Side-chain swaps in a nanobody against a Bordetella nucleotidyltransferase domain-containing protein

The target was a nucleotidyltransferase domain-containing protein from Bordetella bronchiseptica, possibly a single domain of it.

Target sequence: MRHLDRVIEWLLVALDLADVTGVWLYGSYVRGAPDARDVDVMVRFKDGRADHAVKLRRRIEAEFEREFALPLHAIFLSEKEFREEATRVFVVLREAQRIK

Starting nanobody, numbered sequentially along the chain: QVQLVESGGGLVQAGDSLRLSCAASGLTSSIDIMGWFRQAPGREREFVASIVWSTGKTYGTDSVKGRFAISRDNAKNTMYLQMNSLKPEDTAVYYCAAFVLDSSGNPSIYWGQGTQVTVSS

Backbone model:
């Protein structure tokens, strides 16, 4: 619980950008699995911003691991991809928590 | 508010068939995808099958391939899961789920209460 709150706060600061239109935590860490040793996040970003999204993803994955000593596995989808990949979004985010 | 009601579960013998139904009500926007998940005791809820509501395109997990078939009836806002050649390993609570994207592209997932399927050997 304390670790999850720190993770959420950090992610909210790191992803507080106008290009980021949604952030969801999912996977075993959010479900509280005792052997979860990574954090999974899905990030939706504005169409036409792929270059910025790639740089942001690489930066936050590196910085997160330095801060928490846990890997961050981030999936970035544009708003168009989010709609076009709706089946994938449905399956992946079945018990996700939206934080932004 | 969207409400999902499952029916059709029960106790059957290995090799039998069952048909699950999920009726959706309270729709204020179009459902994008409906699907079935299942959860056995002591295990995580797992994806079984889904159907894209507008096109009828289906997906299914490998463990049920060739045995389960998902379908829909648009007029009744009802999804079905035809389960054939049931095995004891299929024993679980089966949950209906609906996936809705709003006009801003924000996903919501709605869940039914679940229906028990028990397959005895």
């Amino acid at each position: 619980m304390r670790h999850l709150d720190r993770v959420i706060e950090w992610l909210l600061v790191a992803l507080d950008l106008a290009d980021v239109t949604g952030v969801w935590l999912y996977g075993s860490y959010v479900r509280g699995a005792p052997d979860a040793r990574d954090v999974d996040v899905m990030v939706r970003f504005k169409d036409g911003r792929a270059d910025h999204a790639v740089k942001l993803r690489r930066r936050i994955e590196a910085e997160f691991e330095r801060e928490f000593a846990l890997p961050l596995h981030a999936i970035f989808l544009s708003e168009k991809e989010f709609r076009e990949e709706a089946t994938r979004v449905f399956v992946v985010l079945r018990e996700a928590q939206r934080i932004k | 508010q969207v409400q999902l009601v499952e029916s059709g579960g029960g106790l059957v013998q290995a090799g039998d068939s069952l048909r699950l139904s999920c009726a959706a009500s309270g729709l204020t926007s179009s459902i994008d995808i409906m699907g079935w998940f299942r959860q056995a005791p002591g295990r995580e809820r797992e994806f079984v099958a889904s159907i894209v509501w507008s096109t009828g395109k289906t997906y299914g997990t490998d463990s049920v391939k060739g045995r389960f078939a998902i379908s829909r009836d648009n007029a009744k806002n009802t999804m079905y899961l035809q389960m054939n050649s049931l095995k004891p390993e299929d024993t679980a609570v089966y949950y209906c789920a609906a996936f809705v994207l709003d006009s801003s592209g924000n996903p919501s997932i709605y869940w039914g209460q679940g229906t028990q399927v028990t397959v005895s050997s």

All structures, and all gains, losses and neutral effects on binding, were estimated by computation rather than measured.

Step 1. The swaps S104L/G105V altered CDR3, where Ser104 grazed target Arg44 and the Gly105 backbone hydrogen-bonded to it. The pair was predicted to hurt binding. No reliable pose emerged. Glycine permits backbone angles that branched valine resists, so the loop may have lost the shape needed for that bond.

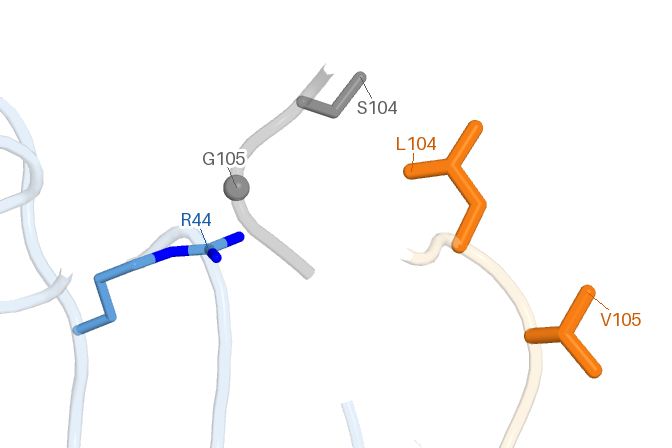
G105V/S104L laid onto the earlier pose near target Arg44, with old side chains gray, new ones orange and target residues blue. The close-ups each come from a single predicted structure, whose polar contacts are dashed; the text follows the consensus of the predictions, so the two can differ.

Step 2. L101D/I109L changed two CDR3 residues: Leu101 packed against target Phe82 and Arg83, and Ile109 against target Phe90 and Arg94. Upon these swaps, the complex was predicted to form less readily. The binder could not be placed with confidence. Aspartate may have been a poor partner for an aromatic ring, even with an arginine nearby.

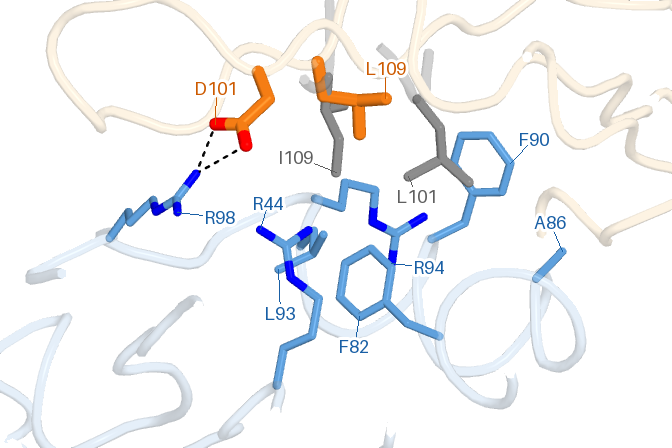
I109L/L101D with target Arg44, Phe82, Ala86, Phe90, Leu93, Arg94 and Arg98.

Step 3. I33K/G35D put charges into CDR1, where Ile33 lay against target Ala86, Thr87 and Phe90, and Gly35 skimmed that same phenylalanine. After the swaps, the binder was expected to bind more loosely. Its pose was uncertain. Charged groups give up water at a cost, which this largely nonpolar helix face probably could not repay.

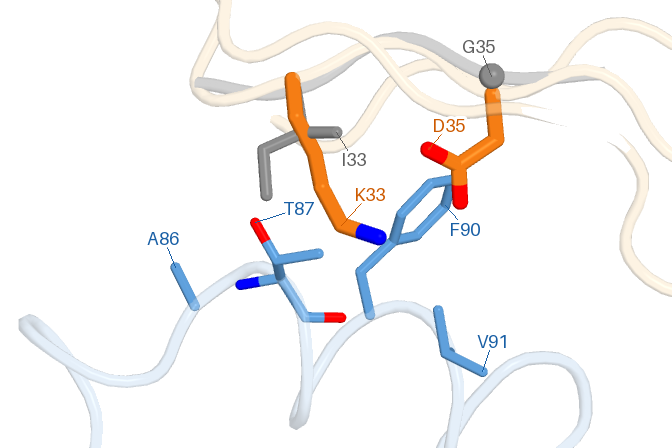
I33K/G35D laid onto the earlier pose, with target Ala86, Thr87, Phe90 and Val91.

Step 4. S50A/G105V involved CDR2 Ser50, in light contact with target Thr87 and Phe90, and Gly105, the backbone partner of target Arg44. Introducing the pair lowered the predicted affinity. No dependable pose was found. Valine at 105 was shared with step 1, which cast suspicion on it, although losing the serine hydroxyl could also have mattered.

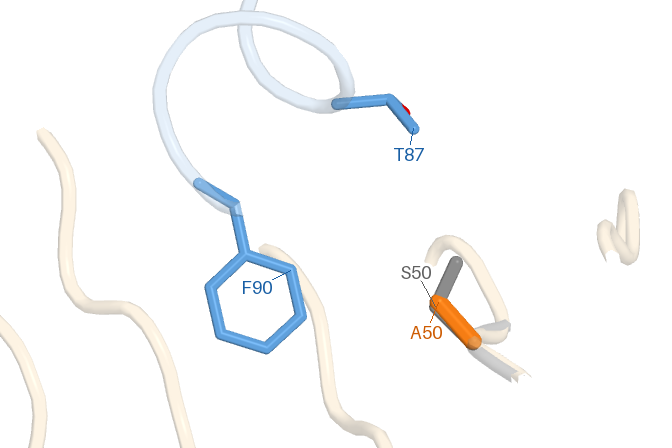
S50A laid onto the earlier pose, beside target Thr87 and Phe90.

Step 5. Y59F/I109L removed the hydroxyl of CDR2 Tyr59, which rested on target Thr87, and reshaped Ile109, which rested on target Phe90 and Arg94. The computed verdict was a probable impairment. The binding mode was unresolved. Leucine at 109 had also featured in step 2, hinting that branching mattered there as well as hydrophobicity.

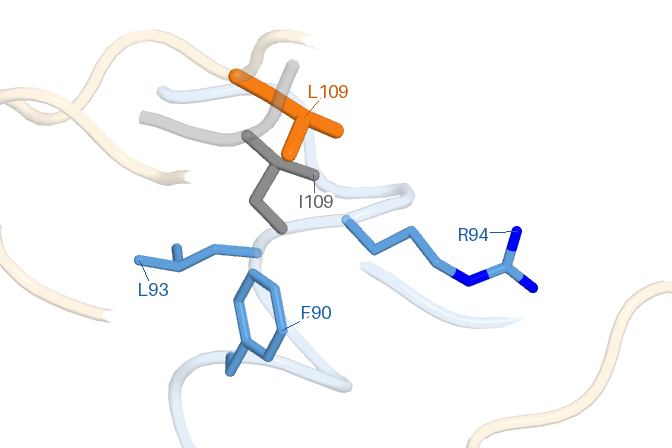
I109L with target Phe90, Leu93 and Arg94.

Step 6. G35A/S104H enlarged two binder residues with marginal contacts, Gly35 to target Phe90 and Ser104 to target Arg44. These swaps were predicted to hurt binding. The model gave no trustworthy pose, and the faint original contacts did not explain the loss.

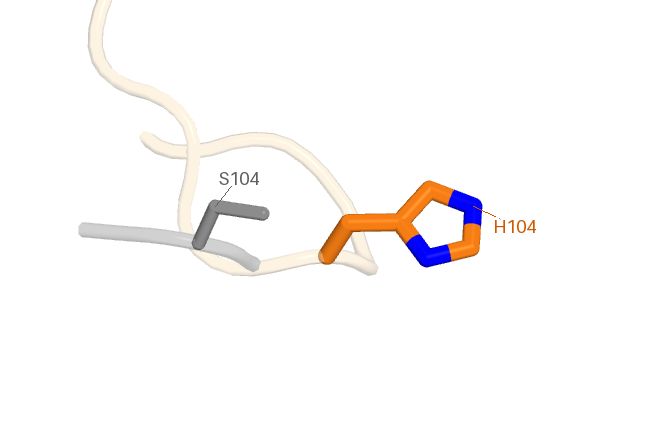
S104H laid onto the earlier pose, with no target residue close enough to be drawn.

Step 7. A97I/L101P affected CDR3 Ala97, which sat against target Phe90, and Leu101, which covered target Phe82 and Arg83. Upon the swaps, the modelled complex formed less readily. Its arrangement was uncertain. Isoleucine may have crowded a space suited to a methyl group, or proline may have bent the loop and withdrawn the leucine's packing.

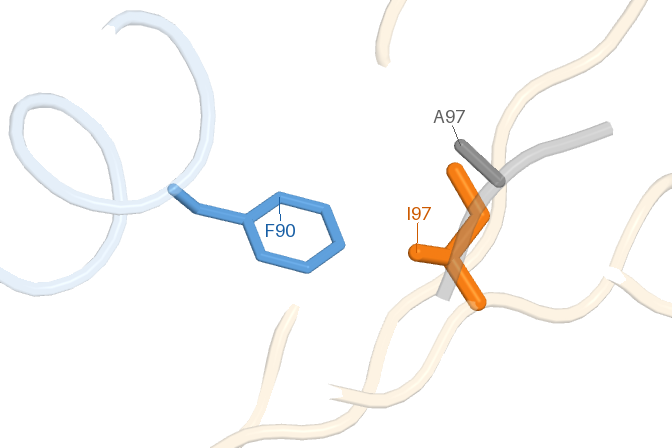
A97I beside target Phe90.

Step 8. F99Y/I109V added a hydroxyl to CDR3 Phe99, which contacted target Ala86, Val89 and Phe90, and shortened Ile109, which met target Phe90 and Arg94. After these swaps, looser binding was expected. No convincing pose resulted. The hydroxyl may have been stranded among nonpolar groups, while valine may have left a gap.

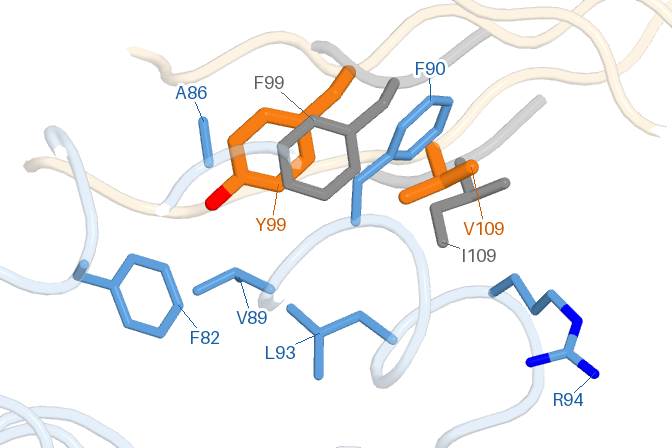
F99Y/I109V with target Phe82, Ala86, Val89, Phe90, Leu93 and Arg94.

Step 9. V100R/S104P replaced CDR3 Val100, which had no consistent target contact, and Ser104, which brushed target Arg44. Introducing them lowered the computed affinity. The binder had no well-defined placement. Direct contacts offered little explanation, though a change in loop shape was plausible.

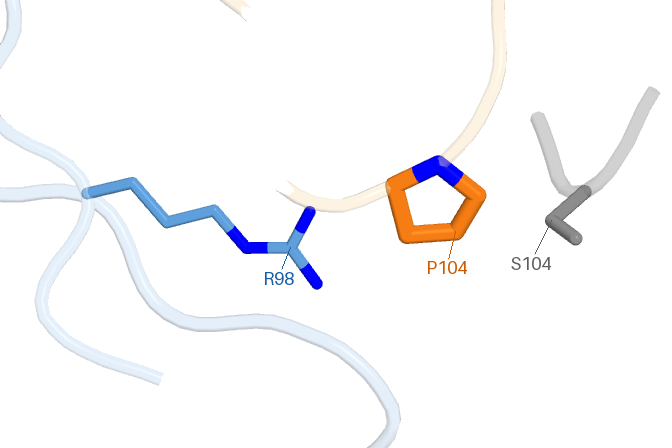
S104P laid onto the earlier pose, near target Arg98.

Step 10. M34F/G35I added bulk at CDR1 Met34 and Gly35, both at the fringe of target Phe90. The prediction was a probable impairment. No reliable pose was obtained. The methionine at this position usually points into a nanobody's core, so a rigid ring may have disturbed the fold beneath the binding surface.

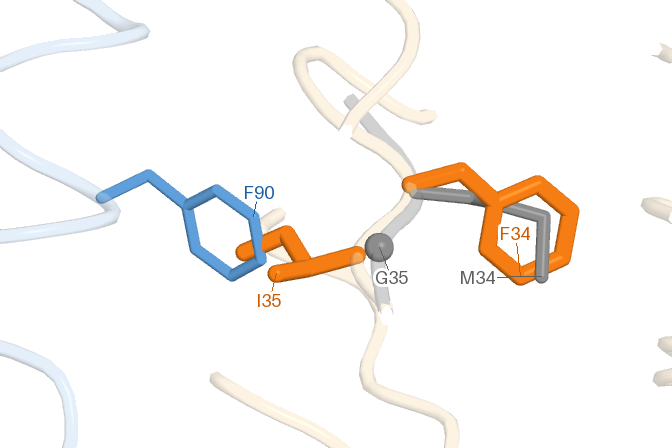
G35I/M34F laid onto the earlier pose, beside target Phe90.

Step 11. G35V/S50L changed Gly35, which skimmed target Phe90, and Ser50, which lightly touched target Thr87 and Phe90. Predicted binding was essentially unchanged. Val35 packed against Phe90, while Leu50 only grazed Thr87. Elsewhere, the binder's Ile33, Phe47 and Tyr59 lost their packing on target Phe90, Val91 and Thr87, respectively, so gains and losses may have cancelled. The starting nanobody remained the best design so far.

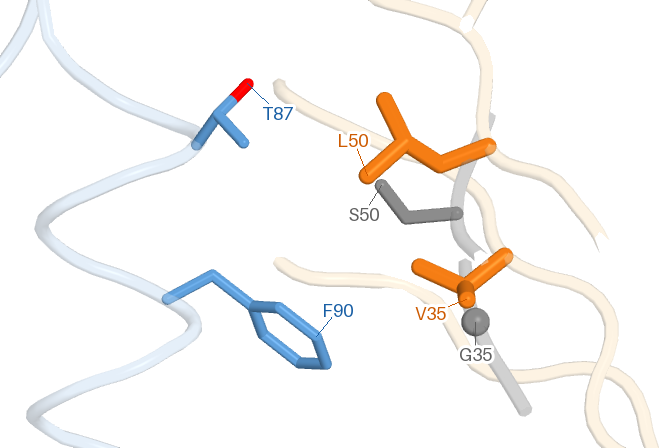
S50L/G35V with target Thr87 and Phe90.

Step 12. I33V/N106D trimmed Ile33, which lay on target Ala86, Thr87 and Phe90, and charged CDR3 Asn106, which hydrogen-bonded to target Arg44 and Arg98. Upon these swaps, the complex was predicted to form more readily. Val33 kept its contacts with Ala86 and Phe90, and Asp106 formed salt bridges with both arginines. Adding charge attraction without adding bulk was a likely benefit, though neither swap was tested alone. Both were carried forward in the best design so far.

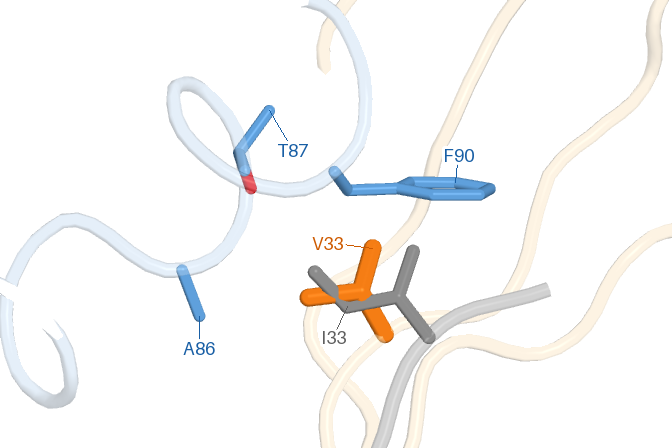
I33V with target Ala86, Thr87 and Phe90.

Step 13. G35P/G105D replaced two binder glycines, Gly35 at the edge of target Phe90 and Gly105, whose backbone bonded to target Arg44. After the swaps, the binder was expected to bind much more loosely than the best design so far. The pose became uncertain. A negative charge near the arginine may not have compensated for losing glycine's flexibility at 105, in keeping with steps 1 and 4.

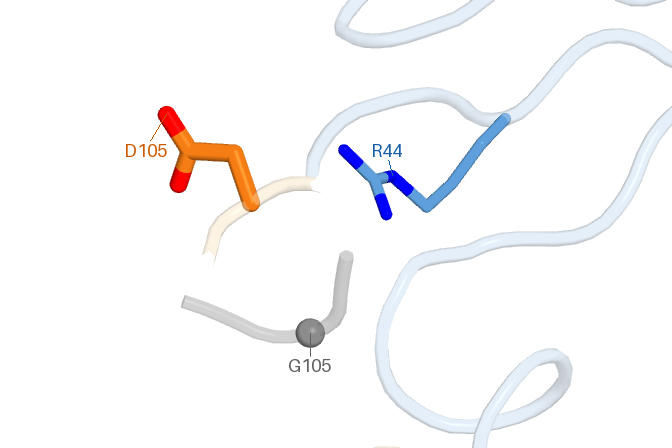
G105D laid onto the earlier pose, near target Arg44.

Step 14. M34L/G35T revisited binder residues Met34 and Gly35, each in slight contact with target Phe90. Introducing the pair sharply lowered the predicted affinity. No confident placement was found. As in step 10, replacing the methionine may have upset the core, and threonine would also have brought a polar group toward the target's ring.

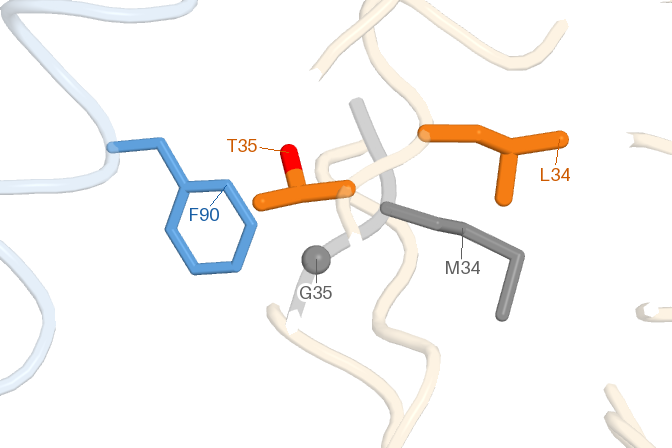
G35T/M34L beside target Phe90.

Step 15. G35P/F99L enlarged Gly35, which skimmed target Phe90, and reduced Phe99, which packed against target Ala86, Val89 and Phe90. The computed result was a probable large improvement. Pro35 packed on Phe90, and Leu99 retained Val89 and Phe90. The binder's Asp32 gained a salt bridge to target Arg83, and its Val33 and Phe47 settled on target Thr87, the latter leaving Val91. Salt bridges from binder Glu44 to target Arg31 and from binder Asp106 to target Arg44 were lost. Redistributing bulk may have seated the helix more snugly. The contrast with step 13 suggested either that G105D had done the harm there or that proline needed the smaller residue at 99. Both swaps were kept.

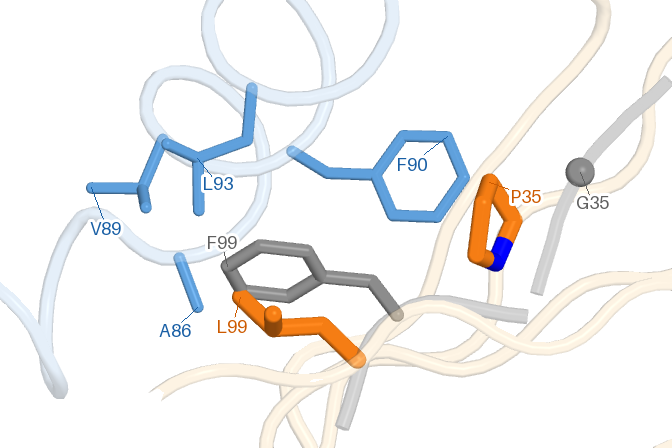
F99L/G35P with target Ala86, Val89, Phe90 and Leu93.

Step 16. D32T/V52L replaced CDR1 Asp32, now salt-bridged to target Arg83, and CDR2 Val52, which grazed target Arg83, Glu84 and Thr87. The pair was predicted to help binding. Thr32 only brushed Arg83 and Ala86, whereas the longer Leu52 packed on Ala86. The binder's Pro107 gained packing on target Phe82, and its Tyr59 drew back from target Thr87. Added nonpolar contact may have outweighed a salt bridge, which often contributes little when exposed to water. Both swaps joined the best design so far.

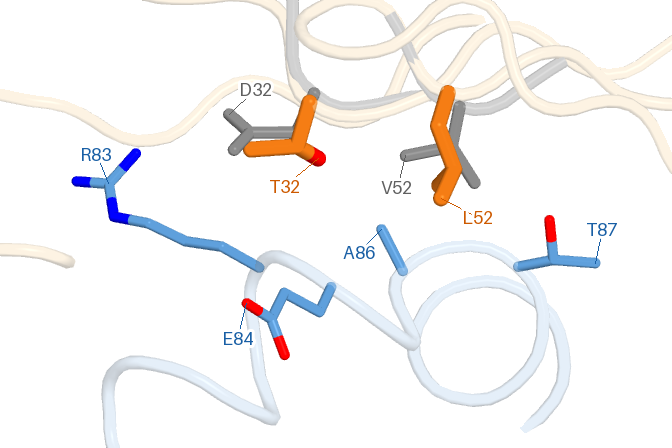
V52L/D32T with target Arg83, Glu84, Ala86 and Thr87.

Step 17. A98V/P107V changed CDR3 Ala98, marginally in contact with target Phe90, and Pro107, which lay against target Trp24, Phe82 and Leu93. Upon these swaps, the modelled complex formed far less readily. Val98 remained peripheral, and Val107 kept Phe82 and Leu93 but lost Trp24. Binder Leu101 also lost target Phe82, although binder Thr32 gained packing on target Ala86. The proline had probably both fitted the aromatic patch and braced the loop.

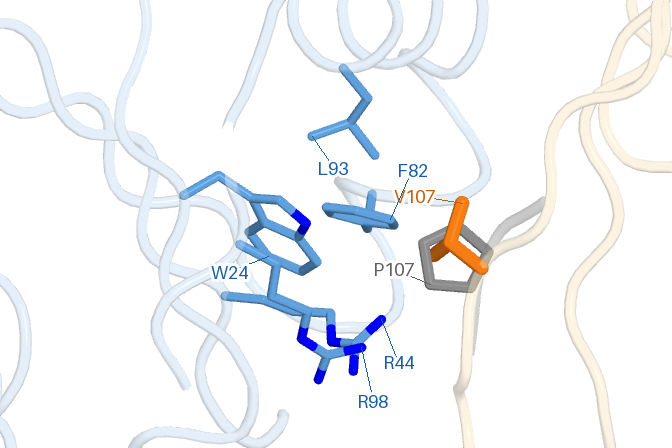
P107V with target Trp24, Arg44, Phe82, Leu93 and Arg98.

Step 18. Y59R/A97P replaced binder Tyr59, by now only brushing target Thr87, and Ala97, which packed on target Phe90. After the swaps, much looser binding was expected. Arg59 packed against Thr87 and Pro97 against Phe90, so the contacts did not explain the decline. Proline, lacking a backbone NH, may have strained the strand leading into CDR3.

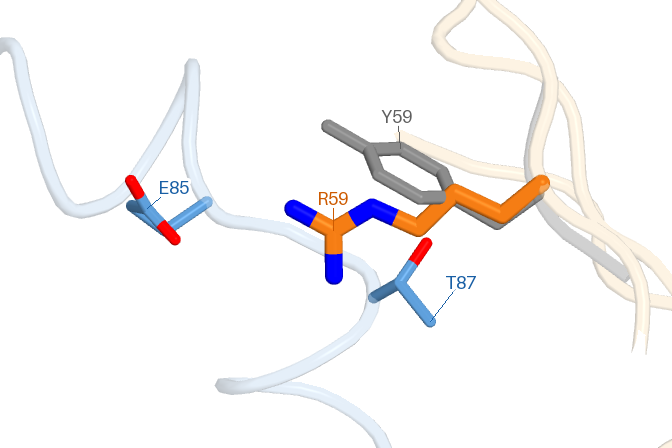
Y59R with target Glu85 and Thr87.

Step 19. V33L/I109W enlarged Val33, which met target Ala86, Thr87 and Phe90, and Ile109, which met target Phe90, Leu93 and Arg94. Introducing these swaps greatly lowered the computed affinity. No reliable pose remained. Both sites already fitted against the helix, and differently shaped, larger side chains may have pushed it away.

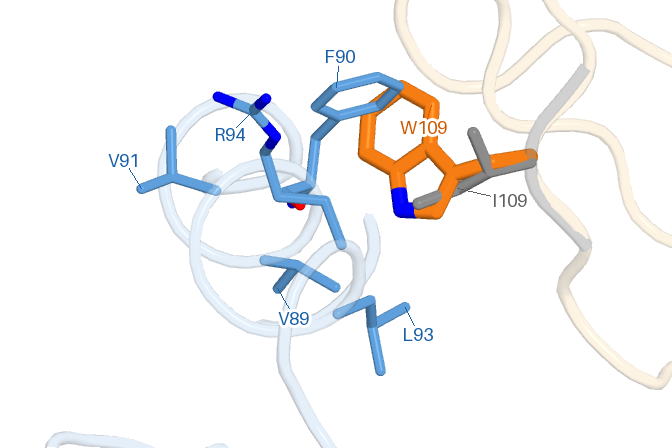
I109W laid onto the earlier pose, with target Val89, Phe90, Val91, Leu93 and Arg94.

The best design overall came from step 16 and carried D32T/I33V/G35P/V52L/F99L/N106D. Its interface was modelled with confidence, and it was predicted to bind far better than the starting nanobody.

Final sequence: QVQLVESGGGLVQAGDSLRLSCAASGLTSSITVMPWFRQAPGREREFVASILWSTGKTYGTDSVKGRFAISRDNAKNTMYLQMNSLKPEDTAVYYCAALVLDSSGDPSIYWGQGTQVTVSS

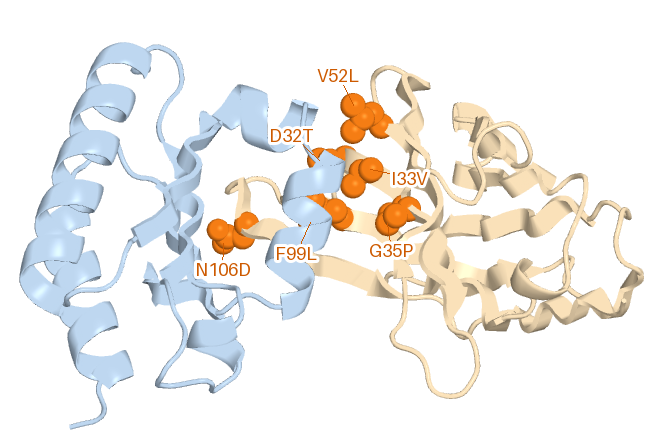
The final complex, with the target pale blue, the binder pale orange and side chains that differ from the start as orange spheres.

The predictions favored a close-fitting nonpolar surface around the target helix bearing Phe90. That ring was surrounded by the binder's Val33, Pro35, Ala97, Leu99 and Ile109, together with framework Phe37 and Trp111. Compact side chains suited 33, 35 and 97, leucine suited 99 when paired with Pro35, and every variant that replaced Ile109 fared worse. Along the same helix, binder Leu52 covered target Ala86, while binder Phe47 and a hydrogen bond from Ser50 engaged target Thr87.

In CDR3, the predictions favored leucine at 101 against target Phe82 and Arg83, proline at 107 against target Trp24, Phe82 and Leu93, glycine at 105 for the backbone bond to target Arg44, and aspartate at 106 opposite target Arg98. They disfavored charged or polar additions around target Phe90, excess bulk at binder positions 33, 97 and 109, and replacement of the binder's Met34 or Ser104. Framework Arg45 remained near the like charge of target Arg94, an untested possible liability. Because every step combined two swaps, these preferences for individual positions remained inferences.